Substitutions in a nanobody against a Pontibacillus general stress protein

The target is a general stress protein from Pontibacillus, possibly one domain of it: MAVTLLQNYNELKEKLAQHERVMLFKHSLTCPISSGAKEAYENYSSETETPMFMLNIQESREFSNKVAEEFGVKHESPQVLLFNGDKVTWNTSHWHIKEGALAKADQ

The starting nanobody, numbered sequentially along its chain, is: EVQLVESGGGLVQPGGSLRLSCAASGSTFGIIPKAWYRQAPGKGRELVAGIDSDGSTSYADSVKGRFTISRDNAKNTLYLQMNSLRPEDTAVYYCAFFREYPGLLDLTHYWGQGTLVTVSS

All structures and binding effects here are predicted by computation, and none is measured in a laboratory.

1. Imagine a binder that differs from the starting one only by Ser58→Thr, in CDR2. How would its affinity compare? It is predicted to be roughly unchanged. Serine lies against the target's Trp95 and hydrogen bonds to its Lys98, and threonine, also small and carrying a hydroxyl, does the same. The starting nanobody remains the parent sequence, the best so far, on which the next design is built.

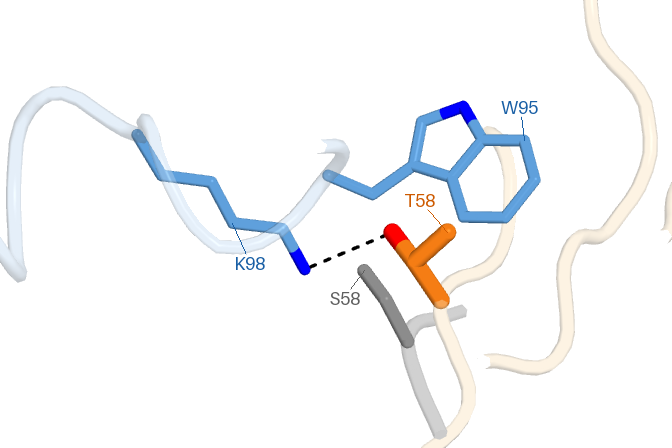
Ser58→Thr, with the old side chain in gray, the new one in orange and target residues Trp95 and Lys98 in blue. Only one of the repeated predictions is pictured each time, with dashes for its possible hydrogen bonds; the text goes by what most predictions agree on, which may be fewer bonds.

2. Does Asp106→Met, in CDR3, make the binder stickier? No, it is predicted to be less sticky. Aspartate hydrogen bonds to the target's Ser28, Thr30, Gln58 and Ser77. Methionine cannot be placed reliably, but its nonpolar side chain is probably a poor partner for these hydroxyl and amide groups.

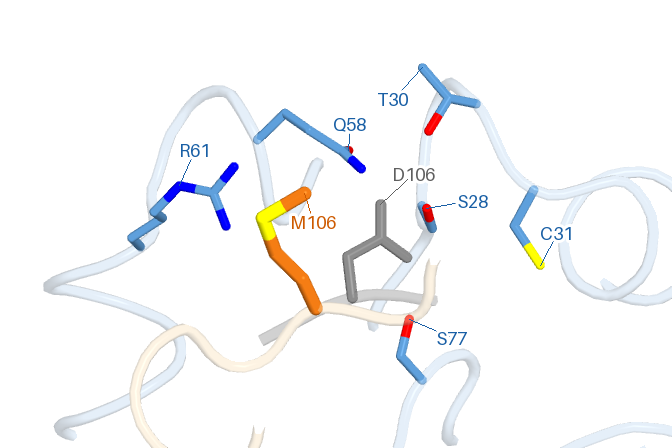
Asp106→Met with target residues Ser28, Thr30, Gln58 and Ser77.

3. How does a design with Ile51→Phe in CDR2 and Phe98→Met in CDR3 fare against the target? It fares far worse in the prediction. In the parent sequence, Ile51 only grazes the target's Trp95, while Phe98 nestles against the target's Cys31, Pro32, Ile33 and Trp95. Losing that ring is the likelier cause, but the new arrangement is uncertain and this design cannot separate the substitutions.

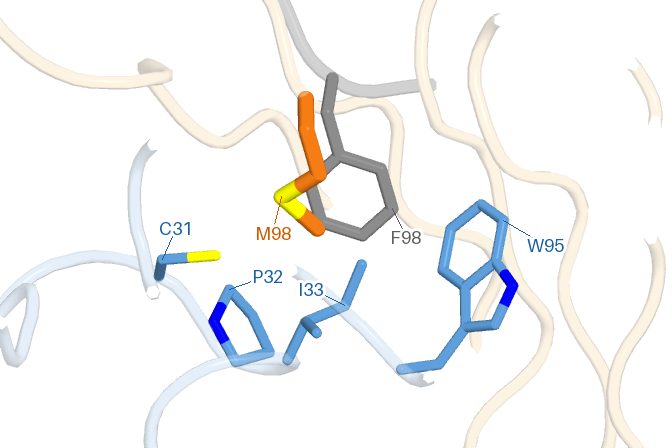
Phe98→Met with target residues Cys31, Pro32, Ile33 and Trp95.

4. Suppose the only difference is Ser58→Gln. What happens to affinity? It is predicted to be lower than that of the parent sequence. Glutamine can form hydrogen bonds, but it may be too long to fit against the target's Trp95 and meet its Lys98 as serine and threonine do. There is no dependable structure to confirm this.

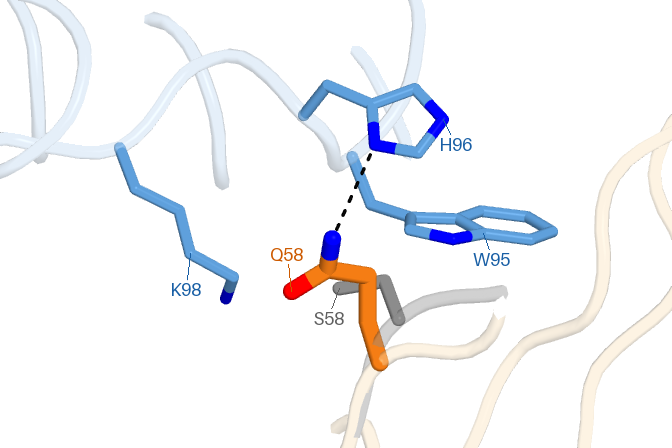
Ser58→Gln beside the target's Trp95, His96 and Lys98.

5. Is the binder stickier with Lys34→Thr, in CDR1? No, it is expected to be about equally sticky, and the substitution is not kept. Lysine and threonine alike only brush the target's Trp95, which suggests that neither a long side chain nor a positive charge is required here.

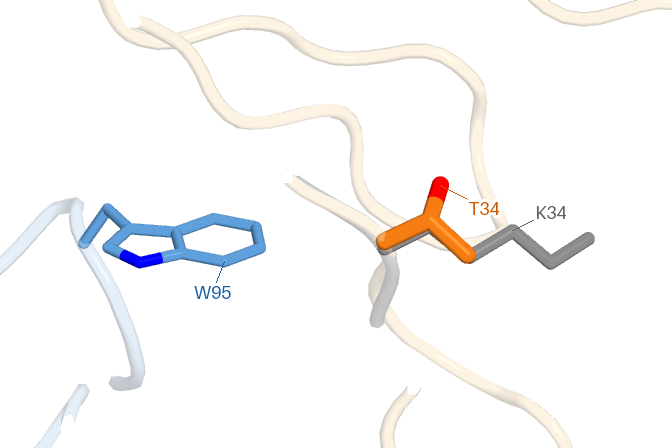
Lys34→Thr with the target's Trp95.

6. How would you describe a design combining Gly50→Asp in CDR2 with Leu107→Tyr in CDR3? It is predicted to fare far worse. Gly50 sits at the edge of the target's Trp95, and Leu107 rests on the target's Cys31. Both substitutions add bulk, and aspartate brings a charge near a largely nonpolar ring. Either could be responsible, and neither new side chain can be located with confidence.

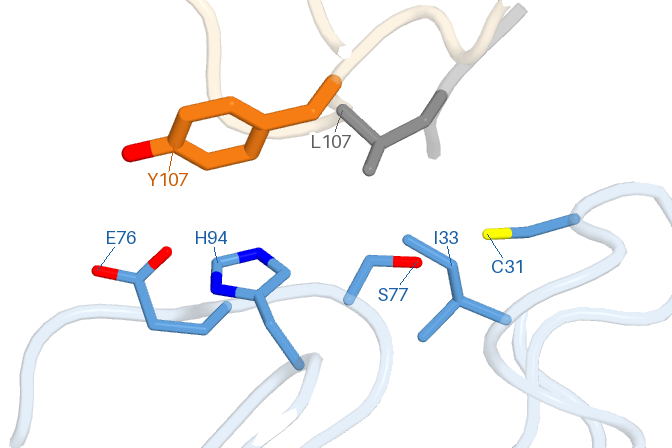
Leu107→Tyr with target residues Cys31, Ile33, Glu76, Ser77 and His94.

7. Picture Phe98→Met on its own. How would affinity compare? The computed affinity is far lower, so this substitution does great harm even without the Ile51→Phe of design 3. Methionine's position is unresolved. It is hydrophobic, but a thin, flexible chain probably cannot cover the target's Cys31, Pro32, Ile33 and Trp95 as a broad, rigid ring does.

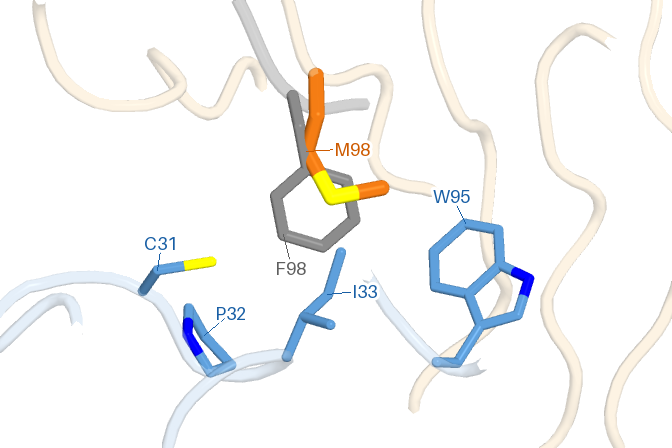
Phe98→Met beside the target's Cys31, Pro32, Ile33 and Trp95.

8. Does Lys34→Leu make the binder stickier? No, it is predicted to be far less sticky. Lysine hardly meets the target's Trp95, and the leucine design gives no trustworthy structure, so the contacts do not explain the loss. Since threonine is tolerated, removal of the charge alone is an unlikely reason.

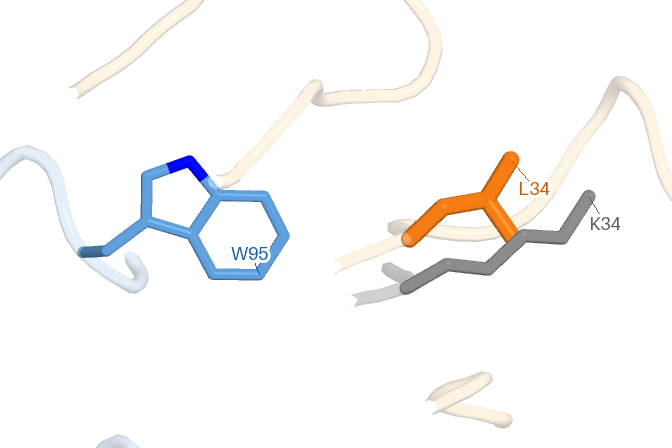
Lys34→Leu with the target's Trp95.

9. How does Gly50→Tyr fare beside the parent sequence? Its modelled binding is far worse. Glycine has no side chain and only just reaches the target's Trp95. Tyrosine's placement is uncertain, but its ring may claim the space that this tryptophan occupies among the binder's Pro33, Ala35, Leu47 and Ser58.

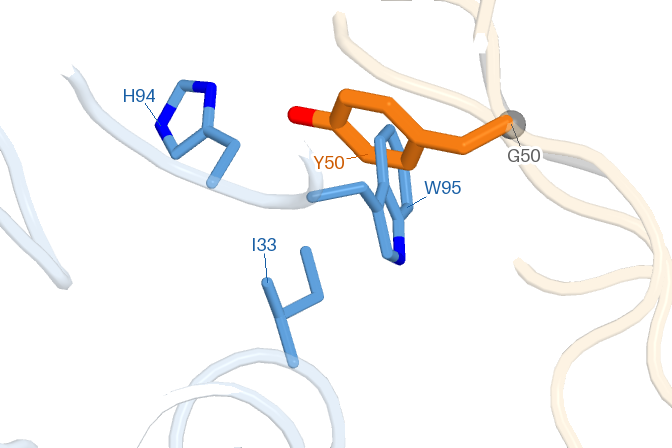
Gly50→Tyr laid onto the pose of the parent sequence, with target residues Ile33, His94 and Trp95.

10. Imagine making Phe98→Ala and Leu107→Gln together. Where would affinity lie? It is predicted to lie far below that of the parent sequence. Alanine removes the ring that covers the target's hydrophobic patch around Pro32 and Ile33, and glutamine puts a polar group where leucine meets the target's Cys31. Both plausibly weaken nonpolar packing, though the new contacts and each substitution's share are unknown.

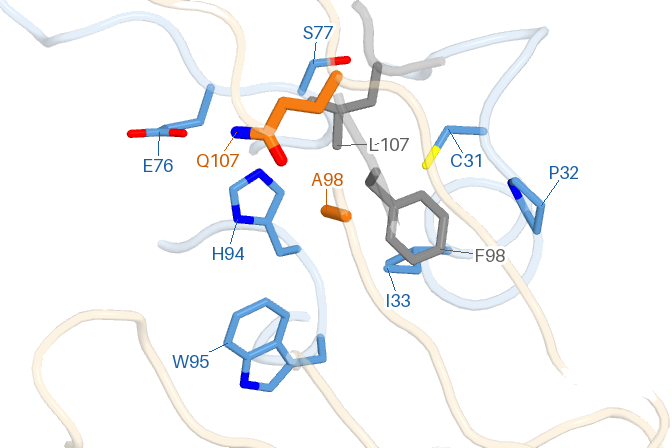
Phe98→Ala and Leu107→Gln with target residues including Cys31, Pro32, Ile33 and Trp95.

11. Would Gly50→Leu give a stickier binder? No, the prediction is a far less sticky one, with no well-defined bound structure. Leucine and tyrosine, one aliphatic and one aromatic, are both costly where glycine skims the target's Trp95. The likely lesson is that a residue can matter through the room it leaves.

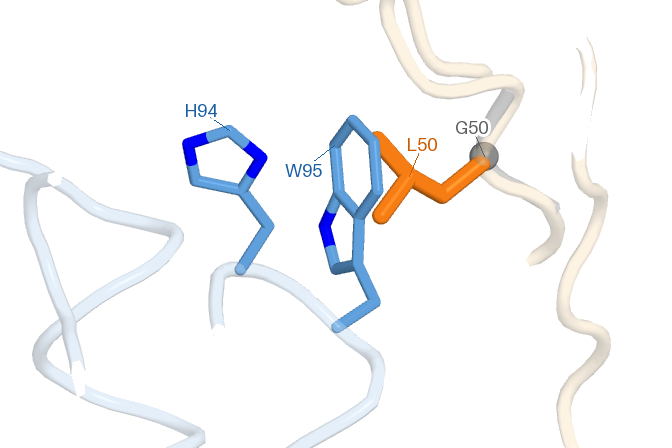
Gly50→Leu laid onto the pose of the parent sequence, with target residues His94 and Trp95.

12. How does Phe98→Pro fare? It is computed to fare far worse. Proline's small ring is unlikely to span the target's surface from Cys31 to Trp95 as phenylalanine does. It also restricts the backbone and might distort the base of CDR3, although the structure is too uncertain to tell.

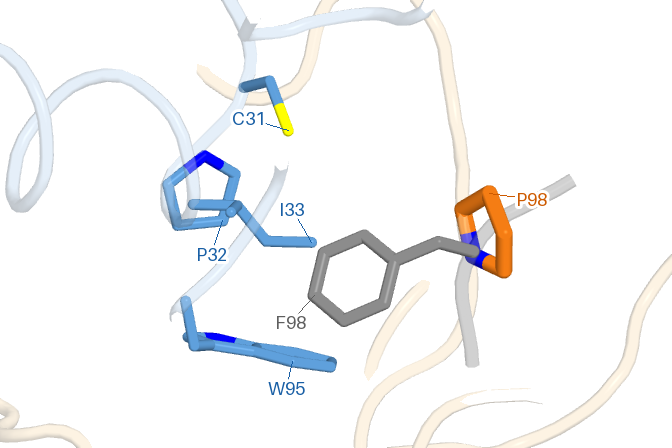
Phe98→Pro laid onto the pose of the parent sequence, with target residues Cys31, Pro32, Ile33 and Trp95.

13. Consider a binder differing only by His109→Phe, in CDR3. How would its affinity compare? It is expected to be lower. Histidine leans on the target's Pro32, while phenylalanine has no clear position. A flat ring is apparently not enough here, and histidine's polarity or smaller size may matter.

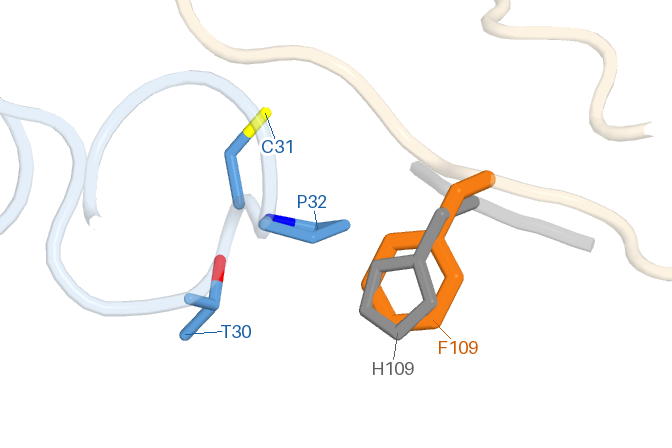
His109→Phe beside the target's Thr30, Cys31 and Pro32.

14. Do Glu100→Lys and Leu104→Glu, both in CDR3, make the binder stickier? Yes, it is predicted to be stickier, and this design becomes the parent sequence. Leu104 hydrogen bonds to the target's Arg61 through its backbone, whereas glutamate forms a salt bridge with that arginine. Position 100 has no lasting target contact before or after. Nearby, the binder's Leu105 gains packing against the target's Ile57, while Asp106 loses its hydrogen bonds to the target's Ser28, Thr30 and Ser77. Charge pairing is a plausible source of the gain, but neither substitution is tested alone.

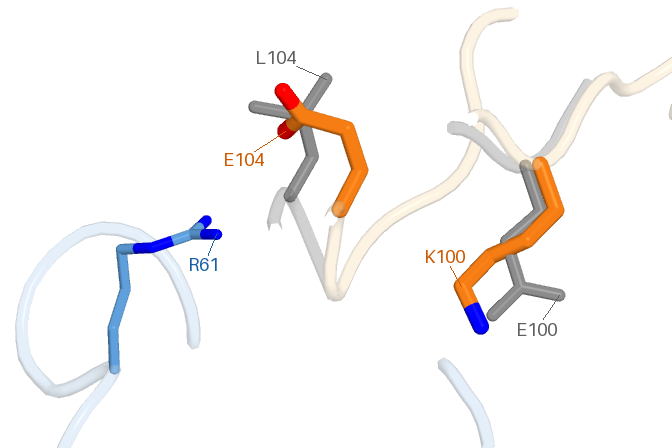
Leu104→Glu and Glu100→Lys with the target's Arg61.

15. How does Pro33→Leu, in CDR1, fare against this new parent sequence? It is predicted to fare far better, and it is carried forward with Lys100 and Glu104. Proline lies against the target's Ile33 and Trp95, whereas leucine lies against its His94 and Trp95. The binder's Asp52 trades a hydrogen bond to the target's His94 for bonds to Trp95 and His96, and also packs against that tryptophan. The binder's Ser56 lets go of the target's His96, and its Phe98 leaves the target's Cys31. A longer, more adaptable hydrophobic side chain seems to seat the target's aromatic loop well enough to outweigh these losses.

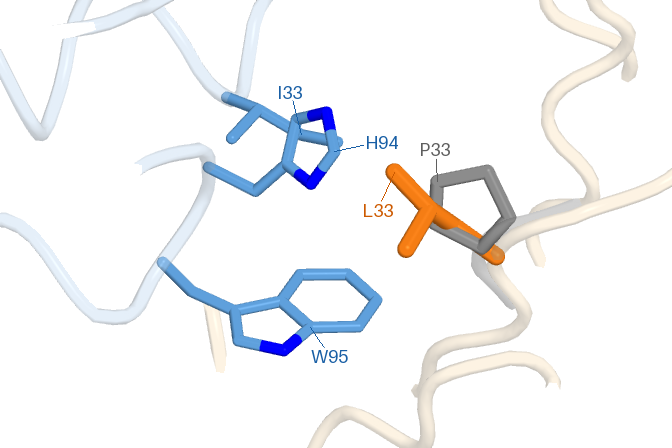
Pro33→Leu with target residues Ile33, His94 and Trp95.

16. Now imagine adding Ser58→Val and Phe98→Leu. How would affinity compare? It is predicted to be far lower. In the parent sequence, Ser58 touches the target's Trp95 and hydrogen bonds to that residue's backbone and to the target's Lys98, while the binder's Phe98 covers the target's Pro32 and Ile33. Valine lacks the hydroxyl and leucine the aromatic ring. Either loss could matter, and no reliable structure distinguishes them.

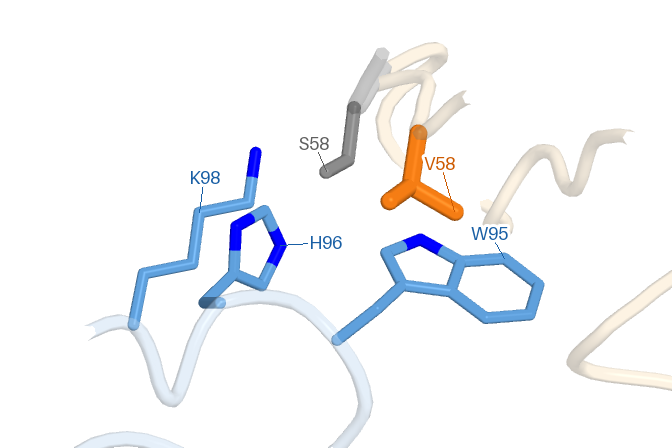
Ser58→Val beside the target's Trp95, His96 and Lys98.

17. Is a design with Asp52→Leu in CDR2 and Leu107→Trp in CDR3 stickier? No, it is modelled as far less sticky. Leucine at 52 lies against the target's His94 and Trp95 but gives up aspartate's hydrogen bonds to Trp95 and His96. Leu107 by now only grazes the target's Ile33, Ser77 and His94, whereas tryptophan presses on its Thr30, Cys31 and Pro32, hydrogen bonding to Ser77 and, through the binder's backbone, to Thr30. The binder shifts, and its Leu105 gains a backbone hydrogen bond to the target's Gln58, but its Leu33, Ala35 and Tyr37 lose their packing against the target's His94, Trp95 and Pro32, respectively. Whichever substitution drives this, the local gains appear to come at the expense of the wider fit.

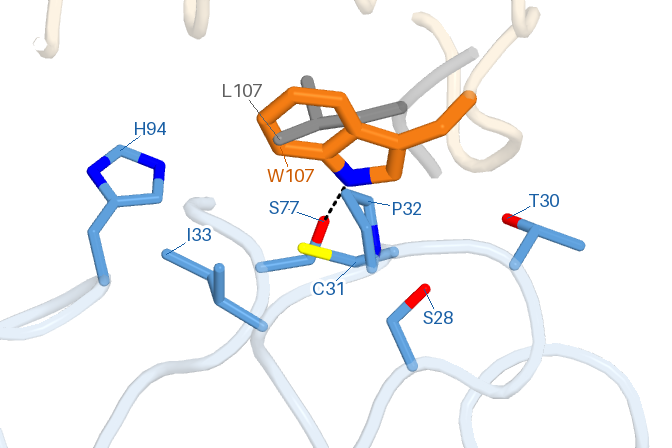
Leu107→Trp with target residues including Thr30, Cys31, Pro32 and Ser77.

18. How would you say Ser58→Trp fares? It is predicted to fare worse, and it is not kept. Tryptophan still rests on the target's Trp95 and hydrogen bonds to its backbone, but serine's bond to the target's Lys98 disappears. The binder's neighbouring Tyr59 also loses its backbone hydrogen bond to that lysine, which suggests that the large ring displaces it.

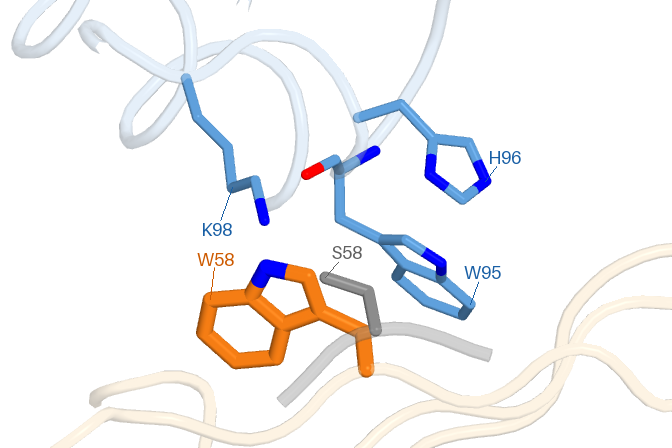
Ser58→Trp beside the target's Trp95, His96 and Lys98.

The best overall is design 15, which carries Pro33→Leu, Glu100→Lys and Leu104→Glu. Its interface is modelled with confidence, and it is predicted to bind far better than the starting nanobody.

Its sequence is: EVQLVESGGGLVQPGGSLRLSCAASGSTFGIILKAWYRQAPGKGRELVAGIDSDGSTSYADSVKGRFTISRDNAKNTLYLQMNSLRPEDTAVYYCAFFRKYPGELDLTHYWGQGTLVTVSS

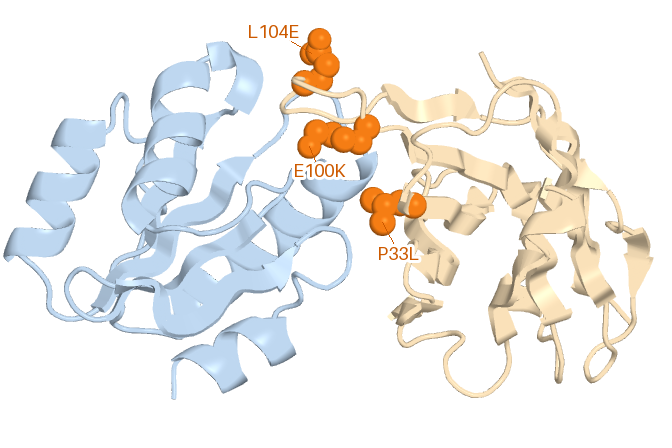
The whole final complex, with the target in pale blue, the binder in pale orange and the side chains that differ from the start as orange spheres.

What, then, does this target want from a binder? The predictions favor a close fit around its Trp95, supplied by the binder's Leu33, Ala35, Leu47, Asp52 and Ser58. Leucine at 33 gives the clearest gain, and Gly50 appears to leave necessary room. Position 58 suits a small hydroxyl side chain that can reach the target's Lys98. Aspartate at 52 provides hydrogen bonds to the same loop, though its value is not isolated.

Around the target's Pro32 and Ile33, the predictions favor the binder's aromatic Phe98 and its His109, with framework Tyr37 and Trp111 also resting on the proline. The binder's Leu105 packs among the target's Ile57, Arg61, Asn65 and His75, and polar Asp106 suits the target's Ser28, Gln58 and Ser77. Lys100 and Glu104 are favored as a pair in the binder, although the salt bridge to Arg61 is not among the final design's contacts.

The substitutions to avoid in the binder, on these predictions, are bulky residues at 50, long or large ones at 58, methionine or proline at 98, methionine at 106, phenylalanine at 109 and leucine at 34.